# Side-chain swaps in a minibinder against a DUF86 protein

Our target was a bacterial DUF86 domain-containing protein: MGRFMSVQFSEDIILAKAAAVRKCVRVIRKLWFENDPVVPDWVRLDVTVLNLQRAVEACVDLANHLIATNSWGLAGSAIESIGMLVDNQLIPPSEIPVYRGMIGFRNIAVHNYRDVDQAIVTGIVHDHLGDLERFAALVLEATVNRG

The starting design was an 80-residue minibinder: MVEETKKKLKKVSQEMQRLGWQIGKASKDPEKVKKLEKKLKEKVKLFKEYIEYLIKNGVNAEEYKKALKEAEKFLKDLEN

Backbone model:
């Protein structure tokens, strides 16, 4: 079902958070795939973790904003907030595991920046940056860019 | 020993991070989530024990305590 229900939102909040997601992903892509800038591995890892954390937080902020402004209920957690977007047909159910995986990782890794699991970070960089961009695009399509 | 405990803490922290990722991804499979949640509870308990040891030995553990709080909140949220 590709229909978009009438959705209430603040344009400024949507644009700012979607831009934050895209900016964070661009920083990571430059570091890993363009060598821009060339930095020691530990700097690349730290900046990557910071930007992944910011991107995930922006995605959760988008979800919480839409839930609140549309009175879709009360989310007790970031993972629940993502599920409510599926319930309201903004996100396909097939994409939930990746977003929830990133949230689960972020919740544990916050405040442990020096002890981050590099294999998880590397996997997200190679396989899942597009999923973050797609989240932002789906929200924009349902709100600001609604046809 | 303090340095050995710091190394164990780092390893447990990374195991917890892997479990957090796995639990999120497994959300569609309740039996897998229950198994992973049990493992995470065991690691969080161990993480807490290492933090307490470091505190008793005069190590500043404020960031570790914040990480523990977040992990405990994550576990509590899974039960809801």
């Amino acid at each position: 079902m590709g229909r978009f229900m009438s959705v209430q939102f603040s344009e400024d909040i949507i644009l700012a958070k979607a831009a934050a997601v895209r900016k964070c992903v661009r920083v990571i892509r430059k570091l890993w795939f363009e060598n821009d800038p060339v930095v020691p591995d530990w700097v690349r890892l730290d900046v990557t973790v910071l930007n992944l954390q910011r991107a995930v937080e922006a995605c959760v902020d988008l979800a919480n904003h839409l839930i609140a402004t549309n009175s879709w209920g009360l989310a007790g957690s970031a993972i629940e907030s993502i599920g409510m977007l599926v319930d309201n047909q903004l996100i396909p159910p097939s994409e939930i595991p990746v977003y929830r995986g990133m949230i689960g990782f972020r919740n544990i890794a916050v405040h442990n920046y020096r002890d981050v699991d590099q294999a998880i970070v590397t996997g997200i960089v190679h396989d899942h940056l597009g999923d973050l961009e797609r989240f932002a695009a789906l929200v924009l399509e349902a709100t600001v860019n609604r046809g | 020993m303090v340095e050995e405990t710091k190394k164990k803490l780092k390893k447990v922290s990374q195991e917890m991070q892997r479990l957090g990722w796995q639990i999120g991804k497994a959300s569609k499979d309740p039996e897998k989530v229950k198994k992973l949640e049990k493992k995470l509870k065991e690691k969080v308990k161990l993480f807490k024990e290492y933090i307490e040891y470091l505190i008793k030995n005069g190590v500043n553990a404020e960031e570790y305590k914040k990480a523990l709080k977040e992990a405990e909140k994550f576990l509590k949220d899974l039960e809801n």

The site centred on the target's stretch from Arg100 to His128. From binder helix 1, Trp21 lay against target Gly101, Met102, Phe105 and Ile124, while Gln14 and Gln17 hydrogen-bonded to the target backbone around Asp115. From binder helix 3, Phe74 reached target Gly104 and Ile108.

Every structure and outcome here was computed, and nothing was measured at the bench. A script chose the swaps, each time starting from the running best.

## Trial 1: Ala67→Phe

Ala67→Phe, in helix 3, was predicted to be damaging and was dropped. The alanine had only grazed target Val110, His111 and Asn112. The ring reached target Ile108 and Asn112, but binder Met16 and Ser13 lost their contacts with those same residues. The added bulk may simply have displaced helix 1.

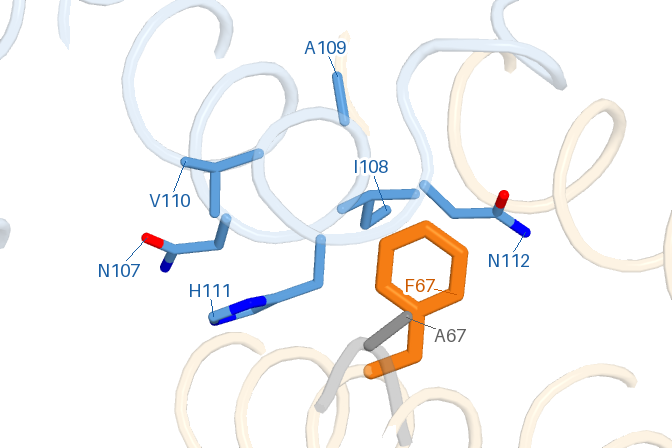
Ala67→Phe beside target Asn107 through Asn112, with the old side chain gray, the new one orange and target residues blue. These views use one predicted model apiece and draw its polar contacts as dashes; the text goes by what most predictions agree on, which may be fewer bonds.

## Trial 2: Arg18→Trp + Glu70→Leu + Phe74→Leu

With Arg18→Trp + Glu70→Leu + Phe74→Leu, the design was far less likely to bind, by the model, so the start remained the running best. In helix 1, Arg18 had formed a salt bridge with target Asp117. In helix 3, Glu70 had touched target Val110, and Phe74 had covered the patch around target Ile108. The variant could not be placed reliably, and we cannot blame any single swap.

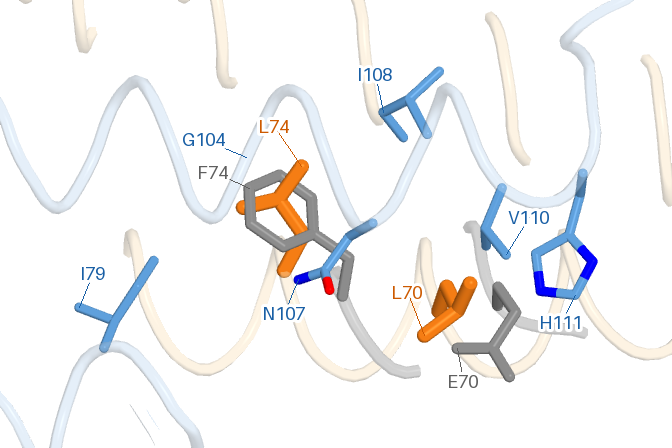
Phe74→Leu and Glu70→Leu near target Ile79, Gly104, Ile108 and Val110.

## Trial 3: Lys6→Ile + Gly20→Phe + Lys25→Trp

Lys6→Ile + Gly20→Phe + Lys25→Trp, all in helix 1, was predicted to be severely damaging and was discarded. Lys6 had no regular partner, while Gly20 and Lys25 had skimmed the surface around target Gly101. No dependable binding arrangement emerged. Perhaps the helices ran too close there to admit large rings.

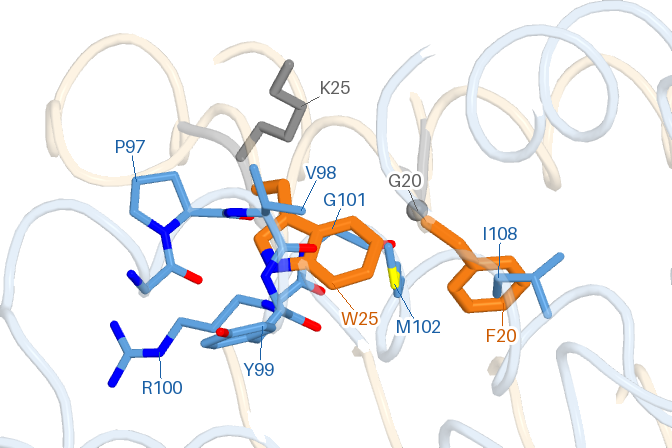
Lys25→Trp and Gly20→Phe, laid onto the earlier pose, near target Ile96 through Met102 and Ile108.

## Trial 4: Arg18→Tyr

The model rated Arg18→Tyr less likely to bind, and it was not kept. Tyrosine rested against target Ile120, Gly123 and Ile124 but could not replace the salt bridge to target Asp117. The binder shifted, gaining contacts through Lys10 and Gln14 while losing those of Ser13 and Met16. The new packing apparently did not repay the losses.

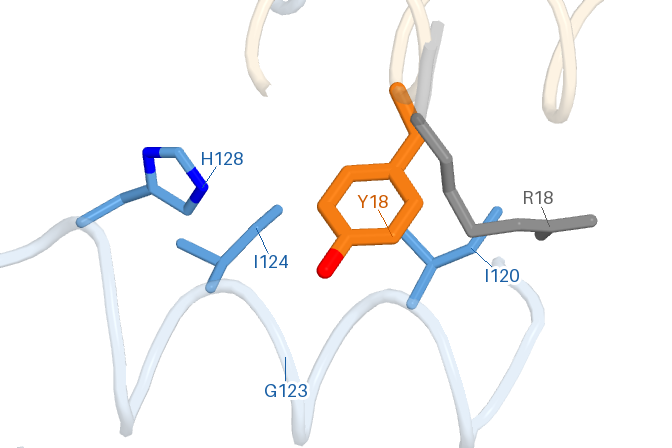
Arg18→Tyr near target Ile120, Gly123 and Ile124, with the old binder laid onto the new pose.

## Trial 5: Tyr64→Gln + Lys65→Glu

Tyr64→Gln + Lys65→Glu, in helix 3, was predicted to be advantageous and became the running best. Tyr64 had brushed target Asn112 and Asp115, Lys65 had no lasting contact, and neither replacement engaged the target consistently. The contacts do not explain this gain.

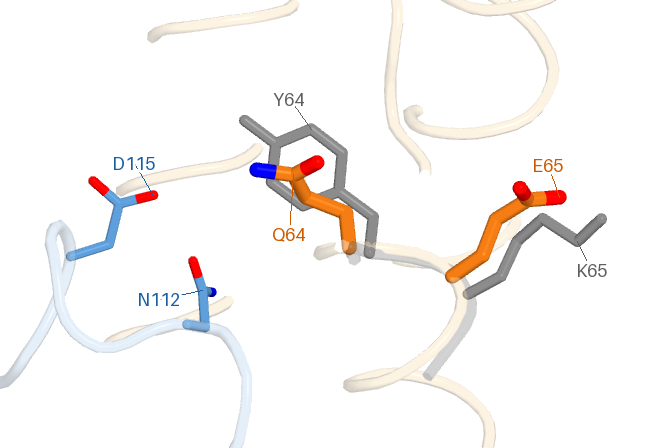
Tyr64→Gln and Lys65→Glu with target Asn112 and Asp115.

## Trial 6: Leu40→Ile + Glu63→Arg

Leu40→Ile + Glu63→Arg made binding less likely, by the model, and the pair was set aside. In helix 2, isoleucine packed against target Ile108, which leucine had hardly reached. In helix 3, a glutamate near target His111 became an arginine close to target Arg114. Repulsion between positive charges is a plausible cause, though that swap was never tried alone.

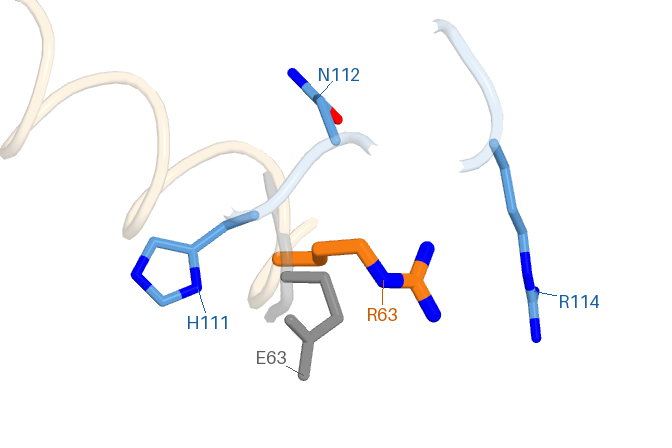
Glu63→Arg near target His111, Asn112 and Arg114.

## Trial 7: Lys28→Ala

Lys28→Ala, in the loop after helix 1, made binding more likely, by the model, and was carried forward. The lysine had leaned on target Ile96, whereas alanine had no persistent partner. So losing a contact need not hurt. A flexible, charged side chain may have been a poor neighbour for that hydrophobic spot.

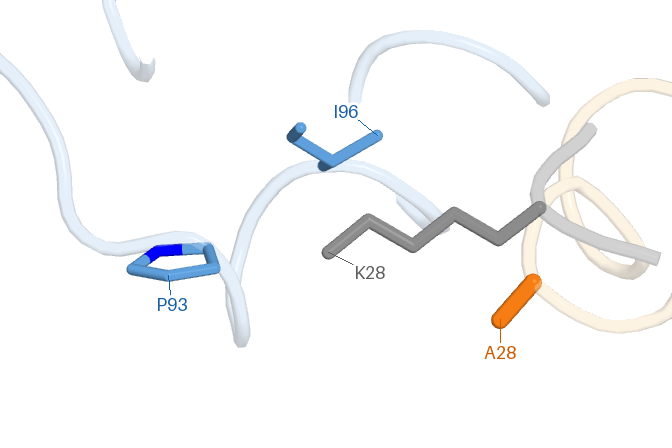
Lys28→Ala near target Pro93 and Ile96.

## Trial 8: Gly24→Asp + Lys25→Leu

For Gly24→Asp + Lys25→Leu, late in helix 1, the prediction was heavy damage, and the running best stood. Both original residues had lightly touched target Pro97 and Gly101, and the variant's placement was uncertain. Aspartate may have forced a charge into a narrow gap, but we cannot separate its effect from the leucine's.

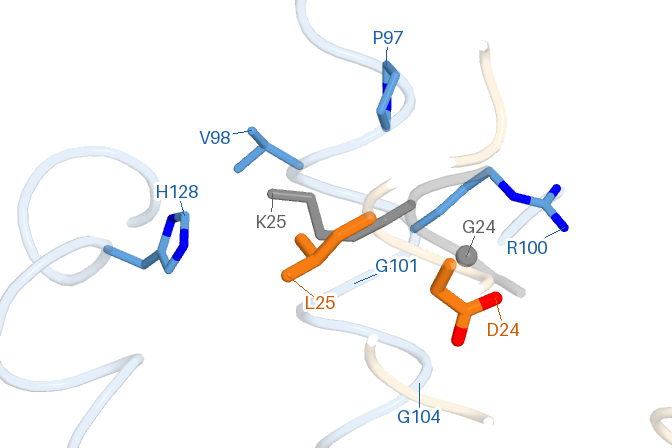
Gly24→Asp and Lys25→Leu near target Pro97, Arg100, Gly101 and His128.

## Trial 9: Lys10→Gln + Ser13→Val + Gln64→Ile

Lys10→Gln + Ser13→Val + Gln64→Ile left the design much less likely to bind in the model, and went no further. In helix 1, position 10 loosened its contact with target Asp115. Valine packed there instead, but lacked the hydroxyl through which Ser13 had bonded to target Asn112. Binder Gln17 also lost a hydrogen bond, and Ile64 found no steady partner. The lost polar contacts may explain the drop.

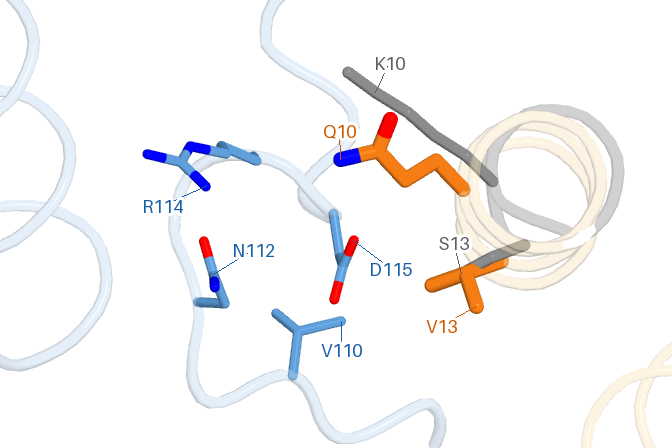
Ser13→Val and Lys10→Gln near target Asn112, Arg114 and Asp115.

## Trial 10: Lys35→Glu

Lys35→Glu was predicted to be tolerated, with no real change, so the running best kept its lysine. Neither residue at this helix 2 position held on to the target, which probably explains why reversing the charge mattered so little.

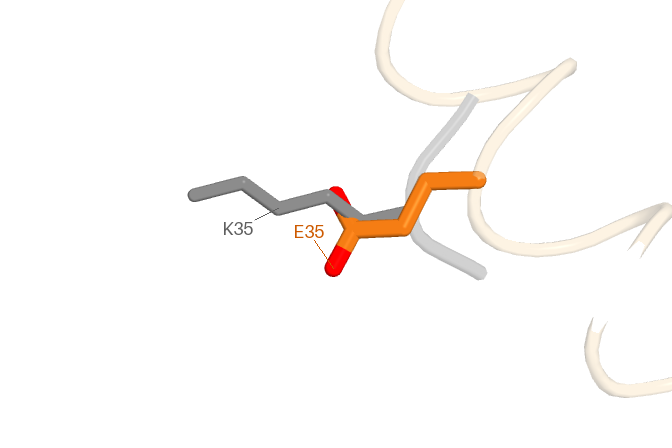
Lys35→Glu, with no target residue close enough to draw.

## Trial 11: Ser13→Glu + Gln17→Gly + Gly20→Ala

Ser13→Glu + Gln17→Gly + Gly20→Ala, along helix 1, was predicted to be advantageous, and all three were kept. Position 13 traded its hydrogen bond to target Asn112 for one to His111, and met target Ile108. Glycine gave up Gln17's broad packing and its bonds to the target backbone, while Ala20 settled against target Gly104.

The binder shifted, too. Its Lys10 gained a salt bridge to target Asp115, and its Arg18 lost the one to target Asp117. Removing the glutamine may have let the helix reseat itself, but the credit belongs to the combination.

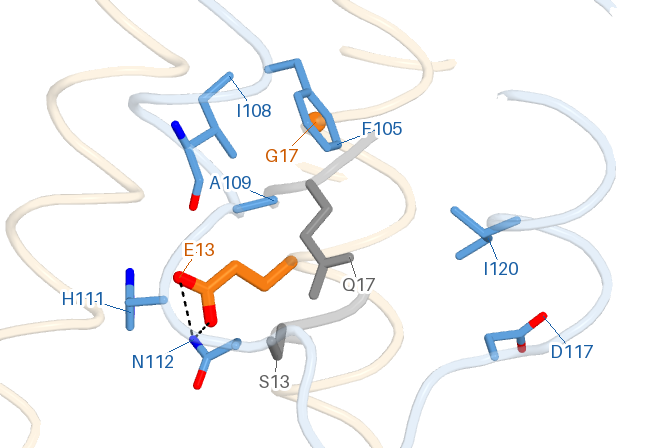
Gln17→Gly and Ser13→Glu near target Phe105, Ile108, His111 and Asn112.

## Trial 12: Glu13→Asn + Trp21→Val

After Glu13→Asn + Trp21→Val, modelled binding was far less likely, and both swaps were rejected. Trp21 had nestled among target Leu52, Val56, Met102, Phe105 and Leu132, with a hydrogen bond to target Asp131. The variant gave no trustworthy pose. Valine was probably too small for that pocket, although altering Glu13, the partner of target His111, may have contributed.

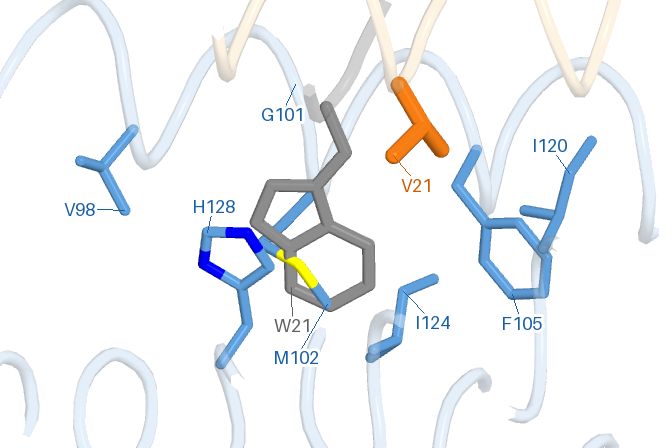
Trp21→Val near target Met102, Phe105, Ile124 and His128.

## Trial 13: Met16→Val

Met16→Val, in helix 1, came out as damaging in the prediction, so methionine stayed. Both side chains touched target Ile108. With valine, however, binder Glu15, Ala20 and Phe74 each lost a contact, even as others appeared. A short, branched residue that favours helices less may have disturbed the fit.

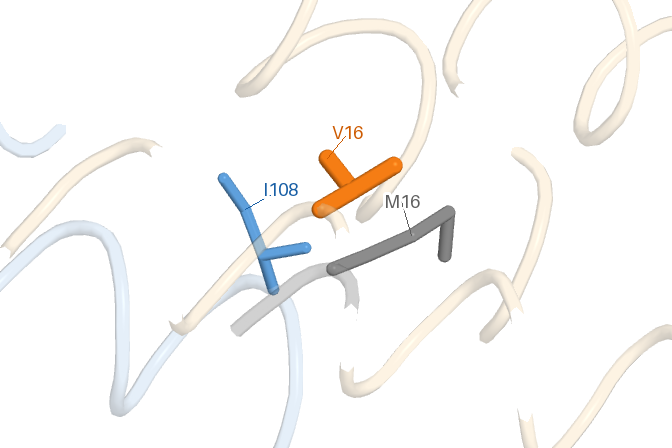
Met16→Val beside target Ile108.

## Trial 14: Lys10→Tyr

Lys10→Tyr was more likely to bind, by the model, and gave a new running best. Lysine's salt bridge with target Asp115 gave way to tyrosine packing against the same residue. A broad ring may have covered this loop better than a flexible chain, even without the charge.

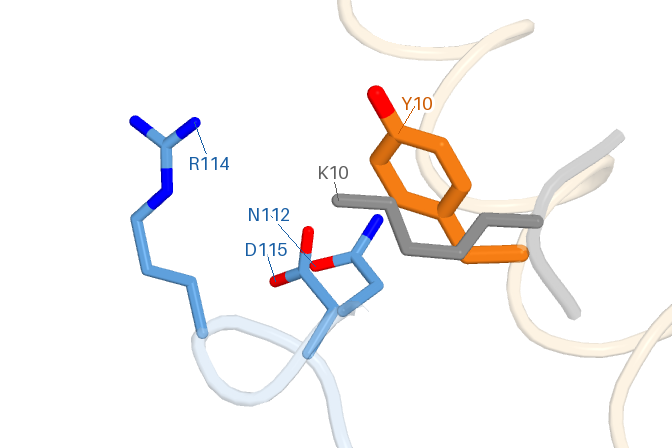
Lys10→Tyr near target Asn112, Arg114 and Asp115.

## Trial 15: Gln14→Trp + Ala71→Gly

Gln14→Trp + Ala71→Gly left predicted binding about the same and was not adopted. Tryptophan exchanged glutamine's bonds to the backbone of target Asp115 and Asp117 for one at Asn112, and packed widely, including on target Val49, Phe105 and Val121. In helix 3, glycine lost most of alanine's contact with target Ile108. A gain and a loss may have cancelled, but neither swap was isolated.

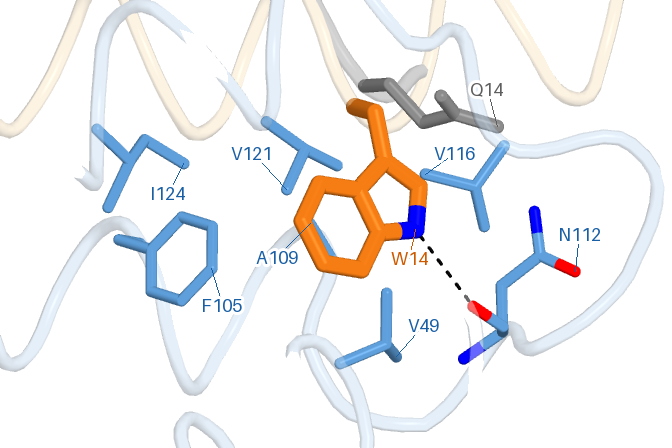
Gln14→Trp among target Val49, Phe105, Val116 and Val121.

## Trial 16: Glu13→Asp

Glu13→Asp was predicted to be neutral, and glutamate remained. In the running best, Glu13 lay against target Val110, and the shorter aspartate met target Ala109 instead. Binder Gln14 and Glu70 each added a contact without evident benefit. Either acid seemed to fit.

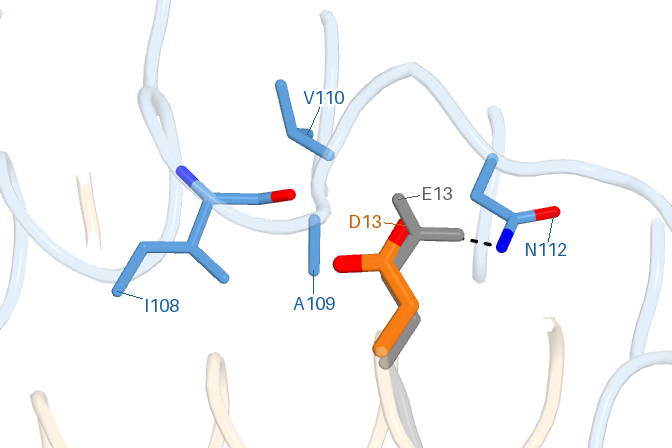
Glu13→Asp near target Ile108, Ala109, Val110 and Asn112.

## The resulting design and what this target wants

The overall best came from trial 14 and was far more likely to bind than the start, by the model. It carried Lys10→Tyr + Ser13→Glu + Gln17→Gly + Gly20→Ala + Lys28→Ala + Tyr64→Gln + Lys65→Glu, and its interface was predicted with confidence.

Its sequence was: MVEETKKKLYKVEQEMGRLAWQIGKASADPEKVKKLEKKLKEKVKLFKEYIEYLIKNGVNAEEQEKALKEAEKFLKDLEN

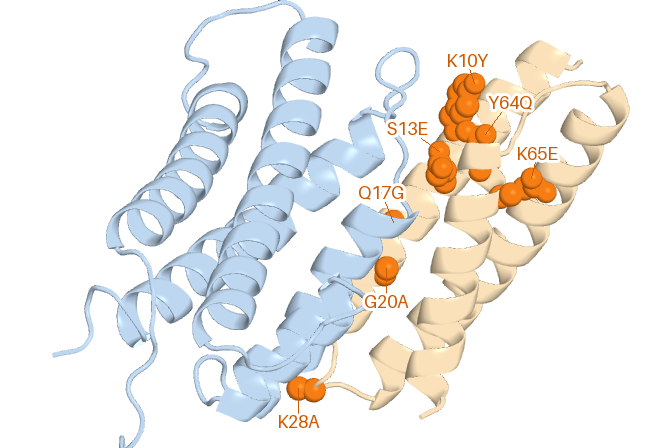
The final complex, with the target pale blue, the binder pale orange and side chains that differ from the start as orange spheres.

So what did the predictions favour? Binder helix 1 carried most of the interface, with a large aromatic, Trp21, against target Met102, Phe105 and Leu132. Small binder residues at 17, 20 and 24 plausibly allowed a close approach. Methionine was preferred to valine at 16, tyrosine to lysine at 10, and either acid served at 13.

Around that core, binder Gln14 bonded to the target's loop backbone, and binder Lys11, Arg18 and Lys25 paired with target Asp117, Asp127 and Asp131, respectively. Helix 3 added Ala67 and Ala71 against target Ile108, and Phe74 against target Gly101.

The predictions argued against a large ring at binder position 67 and tyrosine at 18. Less certainly, because those swaps came in groups, they also disfavoured shrinking Trp21 or Phe74, crowding positions 20 and 24, putting valine at 13, and bringing a positive charge near target Arg114.